Review of a 70-residue minibinder against an AcrR family transcriptional regulator from Leptospira

The target is an AcrR family transcriptional regulator from an unclassified Leptospira, and the chain used here may be only one domain of it. The site poses a mixed problem. Its centre is greasy, built from the target's Val96, Ile97, Phe99 and Phe100. One flank is small and polar, with Ser61, Ser64, Ser65, Ser68 and Gly69. Around these sit charged side chains of both signs: Lys91, Arg93 and Lys179 beside Glu88, Asp77 and Glu186. A binder must bury hydrophobic surface while matching charges at the rim.

Target sequence: MQTPKESTKLSILNSAKEEFLEVGFDKASMRKIAKKANVSTSNIYNYFTNKEGILEQLVQSIISSIESGLNHISSDDHVEKRLNFSYETLKNRFNVILFFVDENRDILDLLLFHSNGSVFSNFLEDFTERITQLNIRQINYYKEHKGMQSLVTHDFFIRNLVSFFLNIFVEMIKNKKSKEEILEMEDNFLKFMHYGSKAILLDVNES

Starting binder: SSEEKAKQFGISDEDFQAFLESIYAEAKAQAKDKEERIQLAIELLQRRNRGGDNSVVFIMEALEELEKLL

A model of the two together, with the target as the first chain:
Amino acid sequence: MQTPKESTKLSILNSAKEEFLEVGFDKASMRKIAKKANVSTSNIYNYFTNKEGILEQLVQSIISSIESGLNHISSDDHVEKRLNFSYETLKNRFNVILFFVDENRDILDLLLFHSNGSVFSNFLEDFTERITQLNIRQINYYKEHKGMQSLVTHDFFIRNLVSFFLNIFVEMIKNKKSKEEILEMEDNFLKFMHYGSKAILLDVNES
Amino acid sequence: SSEEKAKQFGISDEDFQAFLESIYAEAKAQAKDKEERIQLAIELLQRRNRGGDNSVVFIMEALEELEKLL
Repeated sequence: MQTPKESTKLSILNSAKEEFLEVGFDKASMRKIAKKANVSTSNIYNYFTNKEGILEQLVQSIISSIESGLNHISSDDHVEKRLNFSYETLKNRFNVILFFVDENRDILDLLLFHSNGSVFSNFLEDFTERITQLNIRQINYYKEHKGMQSLVTHDFFIRNLVSFFLNIFVEMIKNKKSKEEILEMEDNFLKFMHYGSKAILLDVNES
Repeated sequence: SSEEKAKQFGISDEDFQAFLESIYAEAKAQAKDKEERIQLAIELLQRRNRGGDNSVVFIMEALEELEKLL
């Protein structure tokens, strides 16, 4: 059971989410959020200093989950496990991400497409860059560990692969594709990504 | 190990094993094939998430244990 203060805070958060999704963060105002939440303008400031504080609270949990997941896949132990994954195991890991995105559409839509004017306005670009740099570091570690110093990889190429991978989820949210629609096409996408990547690594080993 | 994973998430080893067994039993009873069991296990793990702000990591780690069974 929620206390009246907790209930009011949740109402403000839900109303702010609706307002941000309707007009974007930059055009949203504390006054309109308070009206939508059916609370006075003075009362909303008992809970939040400004709309930035509201947005941060709305996205904090999802960003923490994304950051933890990124750190999980970036460890050296995980890199060697990932290179040894069967296609089936890779597909199962992809489905964890897919189901996570499906469960969090509202907040991801807000973060990706309605956060202009906030500290999160470049979230997708920043996230893409961080994944790109982690992949480059992992490839370099693999090259040094396996004695494959001659393997040439270009940052531009890796960035485009990362963008290609992430765009499935970006379009899923933007174009409101169902989880089931993605599941129907995922083998084509994942086989391209998985075996294409292995072909690059195996060609070096065979030369 | 499963014990290390249970510790990572602040769960006793007994509670973690009971949690995994519950997911396994439900997925096995309801799904027709292995692919559907895995998909259902992921859905159940999300619904019963024990990871808080580490939810993706929790689900990945729990799924790794379940794959040994499913």

The starting binder makes its contacts through helix 3, helix 4 and the loop between them. Everything below, shapes and outcomes alike, is computed from predicted structures and their modelled interfaces; nothing has been measured. Each candidate is compared with the incumbent, the best design so far.

1. This candidate puts methionine in place of Glu35 and leucine in place of Ile38, both on helix 3. Annotation for the pair: predicted to be strongly affinity-reducing, so the incumbent stays. Glu35 forms a salt bridge with the target's Lys91, though it also sits near the like-charged Glu186. Met35 only packs against Lys91. Leu38 has just marginal contact with Glu88 and Asn92, where Ile38 packs on Asn92, and the binder's Gln39 loses Leu183. A likely reason is that uncharged methionine cannot replace the salt bridge.

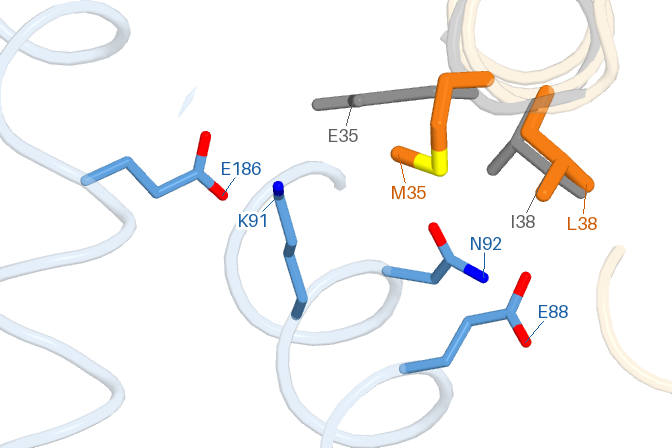
Methionine in place of Glu35 and leucine in place of Ile38, near the target's Glu88, Lys91, Asn92 and Glu186; old side chains are gray, new ones orange and target residues blue. Dashes in these pictures mark polar contacts in a single prediction; the text follows the consensus of the predictions, so the two can differ.

2. Here isoleucine replaces Glu35 on helix 3 and valine replaces Leu63 on helix 4. In this variant, the interaction with the target is predicted to be greatly weakened, and the incumbent stays. In the incumbent, Glu35 pairs with Lys91 and Leu63 packs on Asn92. The model finds no dependable placement for the variant, so its new contacts cannot be read. Isoleucine has no charge to offer Lys91, which may contribute, but the effect of Val63 is not separated.

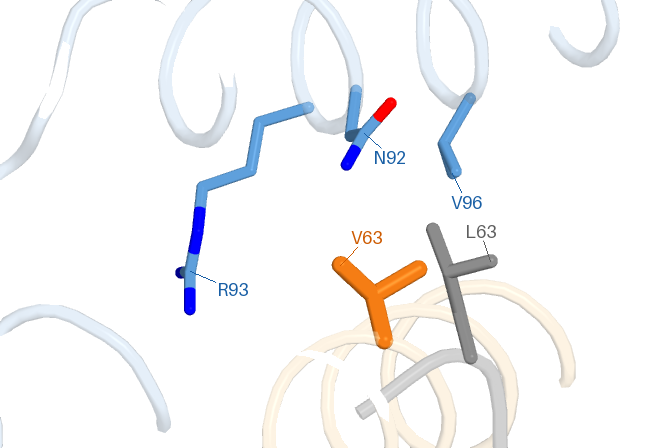
Valine in place of Leu63, near the target's Asn92, Arg93 and Val96.

3. Three substitutions come together: arginine for Glu43 on helix 3, and alanine for Val56 and aspartate for Glu67 on helix 4. Introduced into this binder, the set is a predicted setback for binding, and a large one; the incumbent stays. Glu43 packs on Phe99 and forms a salt bridge with the target's Lys179. Arg43 keeps Phe99 but faces Lys179 with the same charge, a probable penalty. Ala56 swaps packing on Phe100 for a faint touch on Val96. Asp67 keeps the hydrogen bond to Asn92 but loses the salt bridge with Arg93, and the binder's Met60 also loses Arg93.

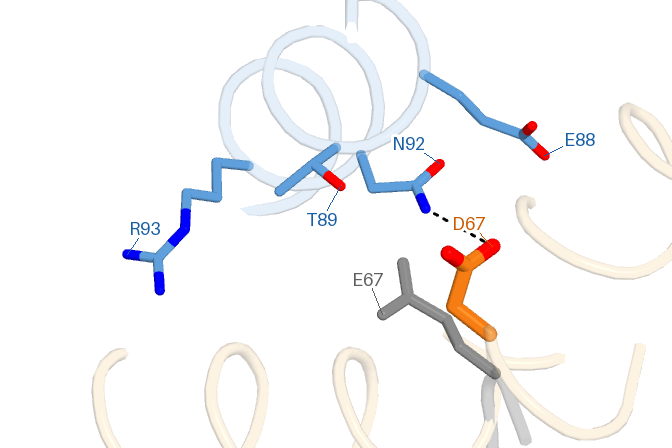
Aspartate in place of Glu67, near the target's Glu88, Thr89, Asn92 and Arg93.

4. This candidate has leucine in place of Gln46, late in helix 3, and aspartate in place of Val57, early in helix 4. I'd call the pair a predicted winner for binding the target, by a plain margin, and it becomes the incumbent. Gln46 packs on Phe99 and hydrogen-bonds to its backbone; Leu46 gives up that bond but packs on both Phe99 and Phe100. Asp57 still packs on Ser68 and His72, and adds a backbone hydrogen bond to Ser68 and a hydrogen bond to His72. Nearby, Val56 gains Ser65 and Gly69, and Met60 gains His72. There are costs: Gln39 loses Leu183, and Asp53 and Asn54 each lose a hydrogen bond to the serine flank. The likely logic is grease against the phenylalanines and polarity beside Ser68 and His72, though the two substitutions are not tested apart.

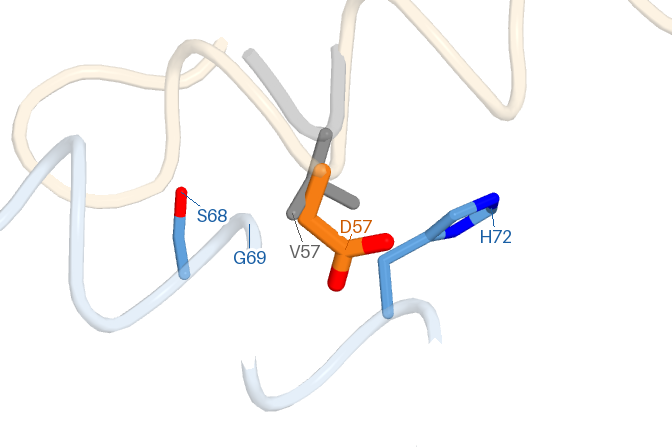
Aspartate in place of Val57, near the target's Ser68, Gly69 and His72.

5. Proline replaces Leu46 on helix 3, glutamate replaces Asp53 in the loop, and glutamine replaces Glu67 on helix 4. Annotation for this set: strongly affinity-reducing, as predicted, with the incumbent unchanged. The incumbent has Leu46 on Phe99 and Phe100, Asp53 on Ser64 with a backbone-to-backbone hydrogen bond to Ser65, and Glu67 bound to Asn92 and Arg93. None of the replacements can be placed reliably. Proline is a poor fit inside a helix, which is a plausible cause, but the other two changes may share the blame.

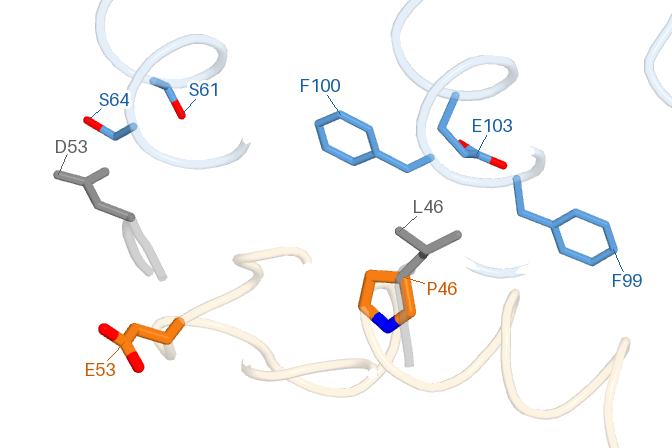
Proline in place of Leu46 and glutamate in place of Asp53, laid onto the earlier design's pose, near the target's Ser61, Ser64, Phe99, Phe100 and Glu103.

6. Three helix 4 substitutions follow: leucine for Ile59, aspartate for Met60 and leucine for Glu67. In this variant, the interaction with the target is predicted to be much weakened, and the incumbent is kept. Before the change, Ile59 packs on Val96, Met60 covers His72, Arg93 and Val96, and Glu67 holds Asn92 and Arg93. Afterwards the modelled pose is too uncertain to interpret. Aspartate is small and charged, so it probably covers Val96 poorly where methionine did so well.

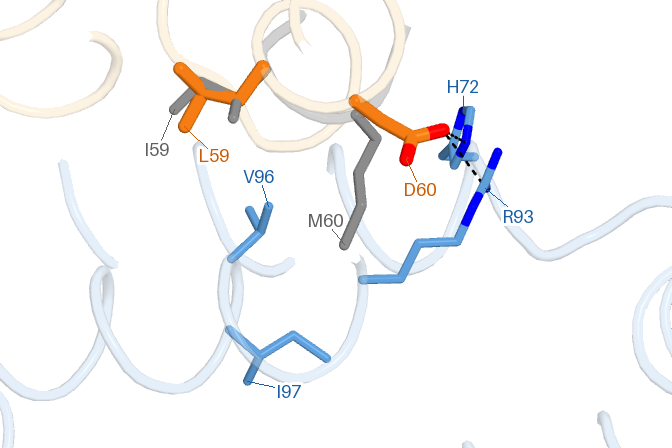
Leucine in place of Ile59 and aspartate in place of Met60, near the target's His72, Arg93, Val96 and Ile97.

7. Methionine takes the place of Ile42 on helix 3, and tyrosine that of Asn54 in the loop. Introduced into this binder, the pair is a large setback for predicted binding, and the incumbent stands. Ile42 sits against Asn95, Val96 and Phe99, while Asn54 makes only slight contact with Ser68. The variant's position is not predicted with confidence. Methionine is still hydrophobic, so lost greasiness is no explanation, and the contacts do not show which change matters.

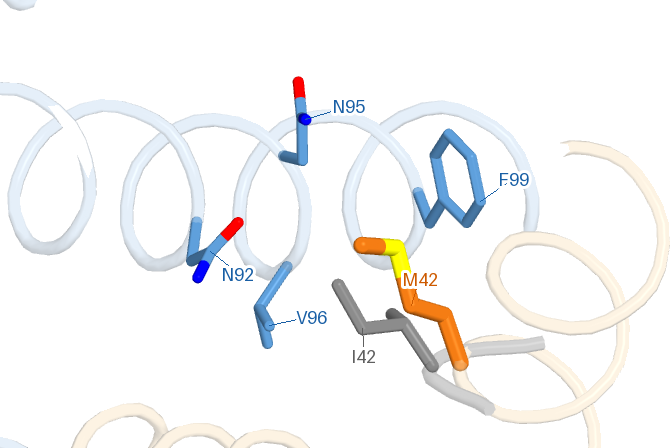
Methionine in place of Ile42, near the target's Asn92, Asn95, Val96 and Phe99.

8. Arginine replaces Asp53 in the loop, and methionine replaces Glu64 on helix 4. I'd call this combination a clear loser for binding the target, on a prediction that falls far below the incumbent, which remains. Asp53 packs on Ser64 and shares a backbone-to-backbone hydrogen bond with Ser65; Arg53 merely grazes Ser65. Met64 gains packing on the target's Arg93, where Glu64 has little contact, and the binder's Glu67 adds packing on Asn92. These gains and losses do not account for so large a drop.

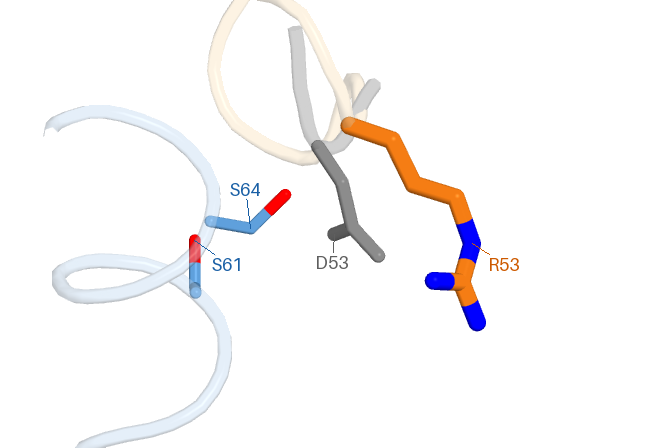
Arginine in place of Asp53, near the target's Ser61 and Ser64.

9. On helix 4, tyrosine replaces Val56 and isoleucine replaces Glu67. Annotation for the pair: affinity-reducing by prediction, plainly rather than drastically, so the incumbent holds. Val56 packs on Ser65, Gly69 and Phe100. Tyr56 keeps Gly69, shifts to Ser68 and His72, and has a backbone hydrogen bond to Ser68. Ile67 has only a slight touch on Asn92, losing the hydrogen bond there and the salt bridge with Arg93. Further away, Lys34 loses its salt bridge with Glu88, Ile38 loses Asn92 and Asp53 loses Ser64. Isoleucine's inability to pair with Arg93 probably hurts.

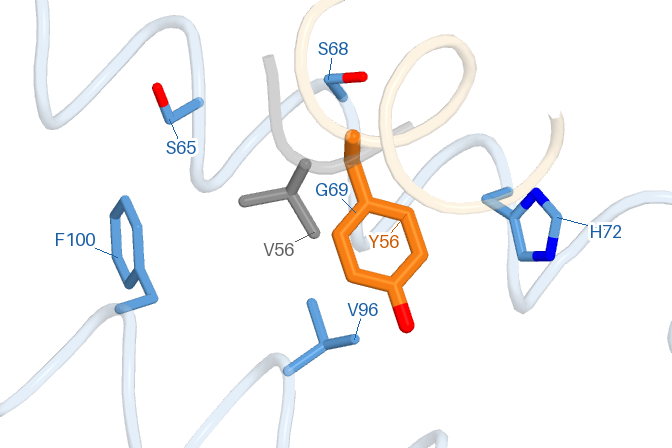
Tyrosine in place of Val56, near the target's Ser65, Ser68, Gly69, His72, Val96 and Phe100.

10. Arginine for Glu43, alanine for Val56 and phenylalanine for Glu67 make up this candidate. In this variant, the interaction with the target is predicted to be severely weakened, leaving the incumbent in place. Arg43 still packs on Phe99 but swaps the salt bridge with Lys179 for a like-charge encounter, the likeliest single cost. Ala56 has a backbone hydrogen bond to Ser68 and packs there, but loses Ser65, Gly69 and Phe100. Phe67 moves onto Glu88, abandoning Asn92 and Arg93. Lys34, Ile38 and Asp53 lose contacts too, so no one substitution can be held responsible.

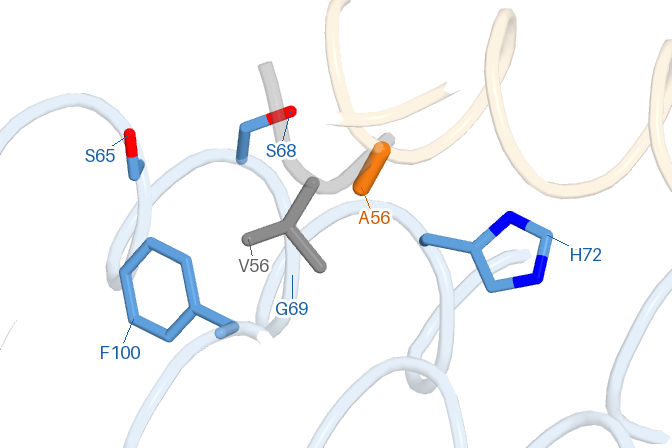
Alanine in place of Val56, near the target's Ser65, Ser68, Gly69, His72 and Phe100.

11. Leucine replaces Ile42 on helix 3, while glutamine replaces Asp53 and serine replaces Asn54 in the loop. Introduced into this binder, the trio is a predicted setback for binding, again a large one, and the incumbent stays. Leu42 keeps the packing on Asn95, Val96 and Phe99. Gln53 loses its hold on Ser64 and Ser65, keeping faint contact with Ser61 and Ser65, and Ser54 lightly meets Ser65 instead of Ser68. Leu46 loses Phe100 and Ser55 loses its hydrogen bond to Ser65, while Met60 gains Ile97. The listed contacts do not fully explain the size of the fall.

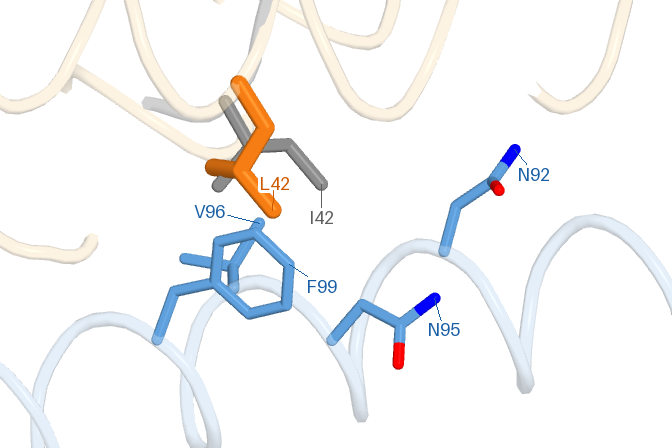
Leucine in place of Ile42, near the target's Asn92, Asn95, Val96 and Phe99.

12. Histidine replaces Lys34 and phenylalanine replaces Ile42, both on helix 3, with serine replacing Asp53 in the loop. I'd call the set a loser for binding the target, with a heavy predicted loss, so the incumbent is retained. Lys34 has a salt bridge with Glu88, Ile42 packs on Asn95, Val96 and Phe99, and Asp53 engages Ser64 and Ser65. The variant has no trustworthy modelled pose. Phenylalanine may simply be too large for the space Ile42 fills, but this is untested alone.

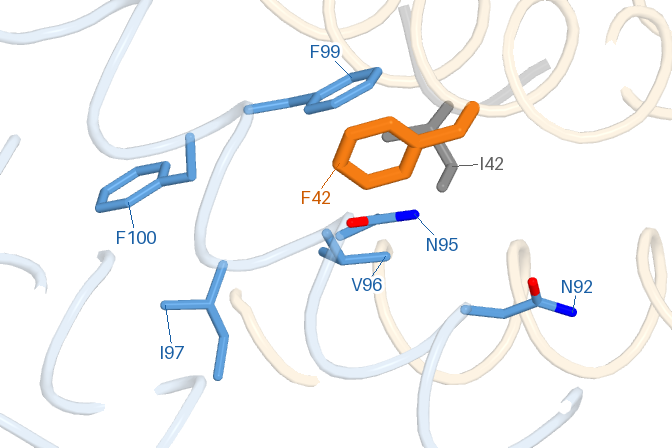
Phenylalanine in place of Ile42, laid onto the earlier design's pose, near the target's Asn92, Asn95, Val96, Ile97, Phe99 and Phe100.

13. Glutamate replaces Ile42 on helix 3, glutamine replaces Asn54 in the loop, and tryptophan replaces Glu64 on helix 4. Annotation for this candidate: strongly affinity-reducing in the prediction, and the incumbent is unchanged. Ile42 lies against Val96 and Phe99, while Asn54 and Glu64 each have only minor contact, with Ser68 and Arg93 respectively. The replacements cannot be located with any certainty. A charged glutamate facing that greasy surface is a likely problem.

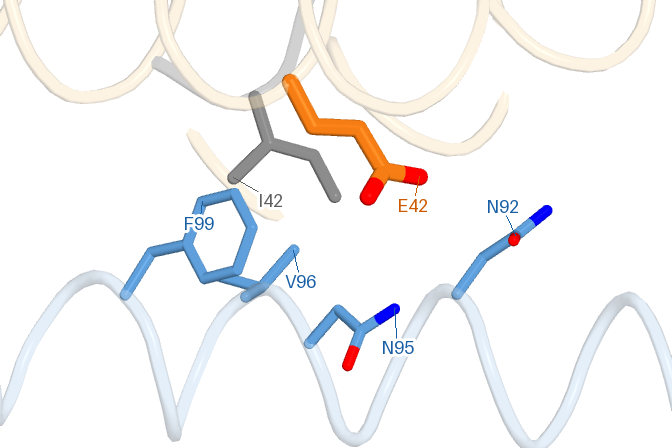
Glutamate in place of Ile42, laid onto the earlier design's pose, near the target's Asn92, Asn95, Val96 and Phe99.

14. Glutamate replaces Asp15 on helix 2, proline replaces Asp53 in the loop, and phenylalanine replaces Met60 on helix 4. In this variant, the interaction with the target is predicted to be strengthened, by a plain margin, and the candidate becomes the incumbent. Position 15 has no lasting target contact before or after. Pro53 gives up Ser64 and the backbone bond to Ser65, keeping only slight contact there. Phe60 packs on His72, Arg93 and Val96, just as Met60 does. The binder's Asn54 now hydrogen-bonds to Ser61 and packs on Ser61 and Ser64, whereas Ser55 loses Ser65 and Asp57 loses His72. An aromatic ring suits His72 and Arg93, which may help, but the gain belongs to the set.

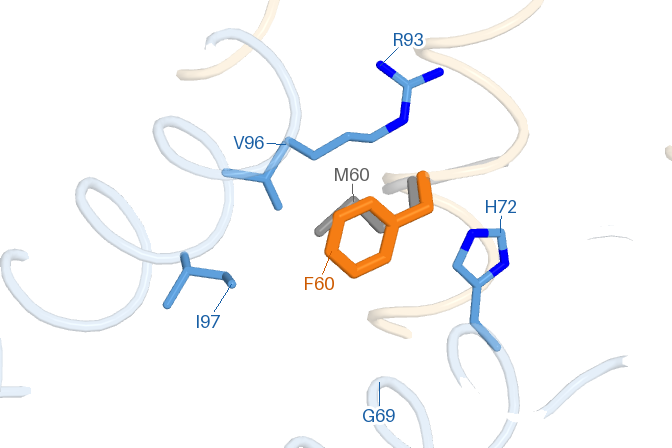
Phenylalanine in place of Met60, near the target's Gly69, His72, Arg93, Val96 and Ile97.

15. Arginine replaces Gln8 on helix 1, alanine replaces Ser22 on helix 2, and leucine replaces Val56 on helix 4. Introduced into this binder, the set is a neutral change for predicted binding, and the incumbent stays. Positions 8 and 22 have no steady target contact in either version. Leu56 reproduces Val56's packing on Ser65, Gly69 and Phe100 and its backbone hydrogen bond to Ser68, probably because the two side chains are so alike. Asp57 regains His72 but loses a hydrogen bond to Ser68, and Asn54 loses Ser61.

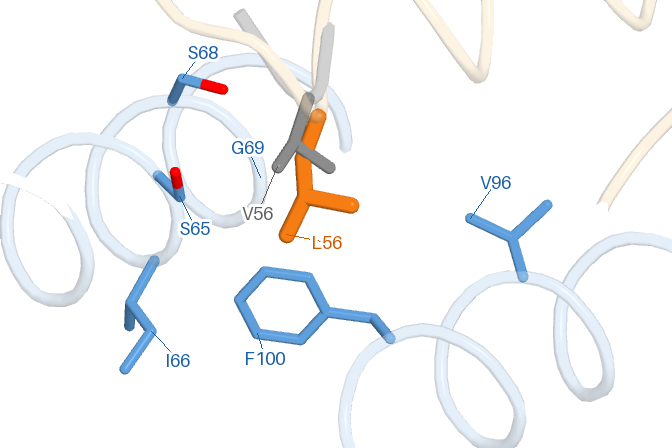
Leucine in place of Val56, near the target's Ser65, Ile66, Ser68, Gly69, Val96 and Phe100.

16. Arginine replaces Glu35 and leucine replaces Gln39 on helix 3, with threonine replacing Asn54 in the loop. I'd call this trio a loser for binding the target, since the predicted drop is large; the incumbent stays. Arg35 turns the salt bridge with Lys91 into a like-charge clash, the most probable cost. Leu39 keeps Phe99 and adds Asn95. Thr54 loses Ser61 and Ser64, leaving slight contact with Ser68. Asp57 gains His72, and Glu61 and Glu64 move clear of the like-charged Asp77, yet these changes do not rescue the result.

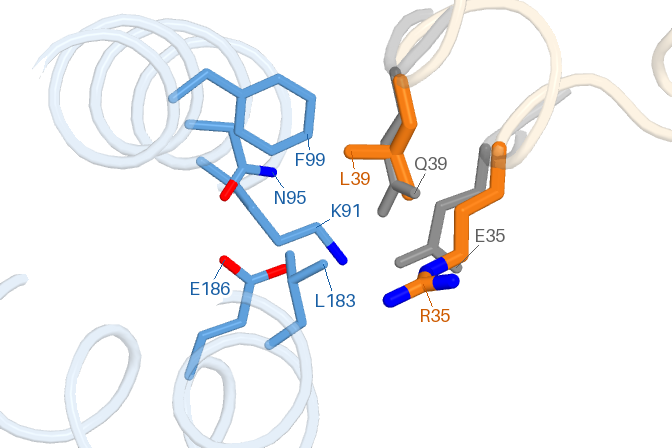
Leucine in place of Gln39 and arginine in place of Glu35, near the target's Lys91, Asn95, Phe99, Leu183 and Glu186.

17. Threonine replaces Glu35 and lysine replaces Arg47 on helix 3, and asparagine replaces Phe60 on helix 4. Annotation for this set: strongly affinity-reducing, according to the prediction, so the incumbent remains. Thr35 has no steady target contact, so the salt bridge with Lys91 is gone. Lys47 has a faint touch on Glu103, where Arg47 has none. Asn60 keeps His72 but loses Arg93 and Val96, probably because it is smaller and more polar than phenylalanine. Asp57 gains His72, while Asn54 loses its packing on Ser61 and Ser64.

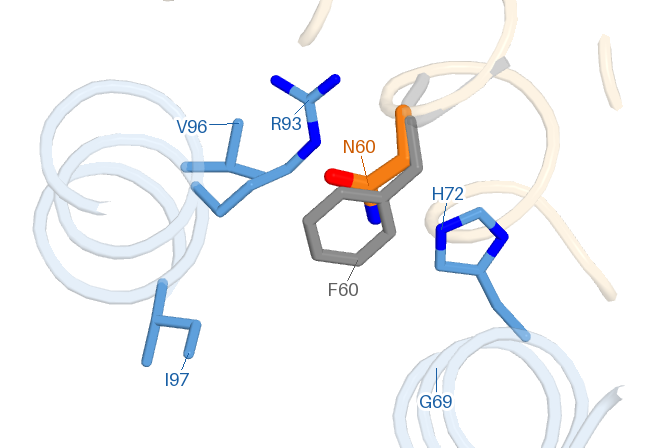
Asparagine in place of Phe60, near the target's Gly69, His72, Arg93, Val96 and Ile97.

The best design overall is the candidate from paragraph 14, which also carries Leu46 and Asp57 from paragraph 4. It is predicted to be far better than the starting binder.

Final design: SSEEKAKQFGISDEEFQAFLESIYAEAKAQAKDKEERIQLAIELLLRRNRGGPNSVDFIFEALEELEKLL

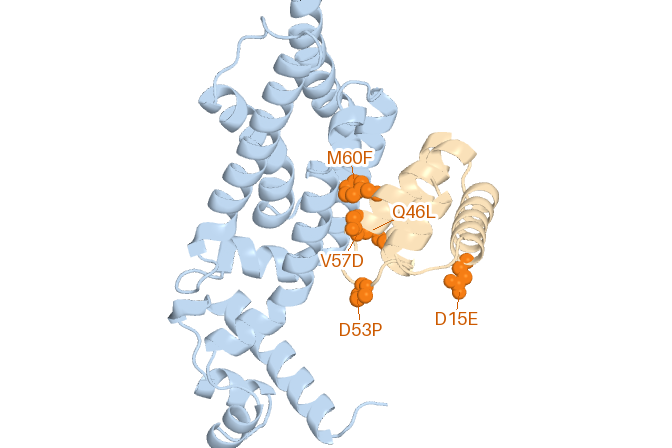
The whole final complex, with the target pale blue, the binder pale orange, and the side chains that differ from the start shown as orange spheres.

What this target wants, as far as the predictions favor anything, is a greasy centre with matched charges around it. Nearly every lesson comes from substitutions made together, so each is a lean, not a proof.

On helix 3, keep isoleucine at 42 against Val96 and Phe99: leucine, methionine, phenylalanine and glutamate all appear only in much weaker candidates. Leucine at 46 suits Phe99 and Phe100, and proline there is best avoided. Keep glutamate at 35 for Lys91 and at 43 for Lys179. Neutral replacements at 35 and arginine at either position all accompany large predicted losses.

On helix 4, position 56 favors a medium hydrophobic side chain; valine and leucine look interchangeable, while alanine and tyrosine appear only in weaker sets. Aspartate at 57 suits Ser68 and His72. Position 60 wants a large hydrophobic side chain, with phenylalanine in the best design and aspartate and asparagine in poor ones. Glutamate at 67 pairs with Arg93 and Asn92, and no replacement tried there, even aspartate or glutamine, belongs to a successful set.

In the loop, asparagine at 54 is the safest choice beside Ser61 and Ser64. Proline at 53 is part of the best design, while glutamate, arginine, glutamine and serine there all sit in weaker ones, for reasons the contacts leave open. Above all, avoid placing positive charge near Lys91 or Lys179, and avoid polar or charged side chains over Val96 and Phe99.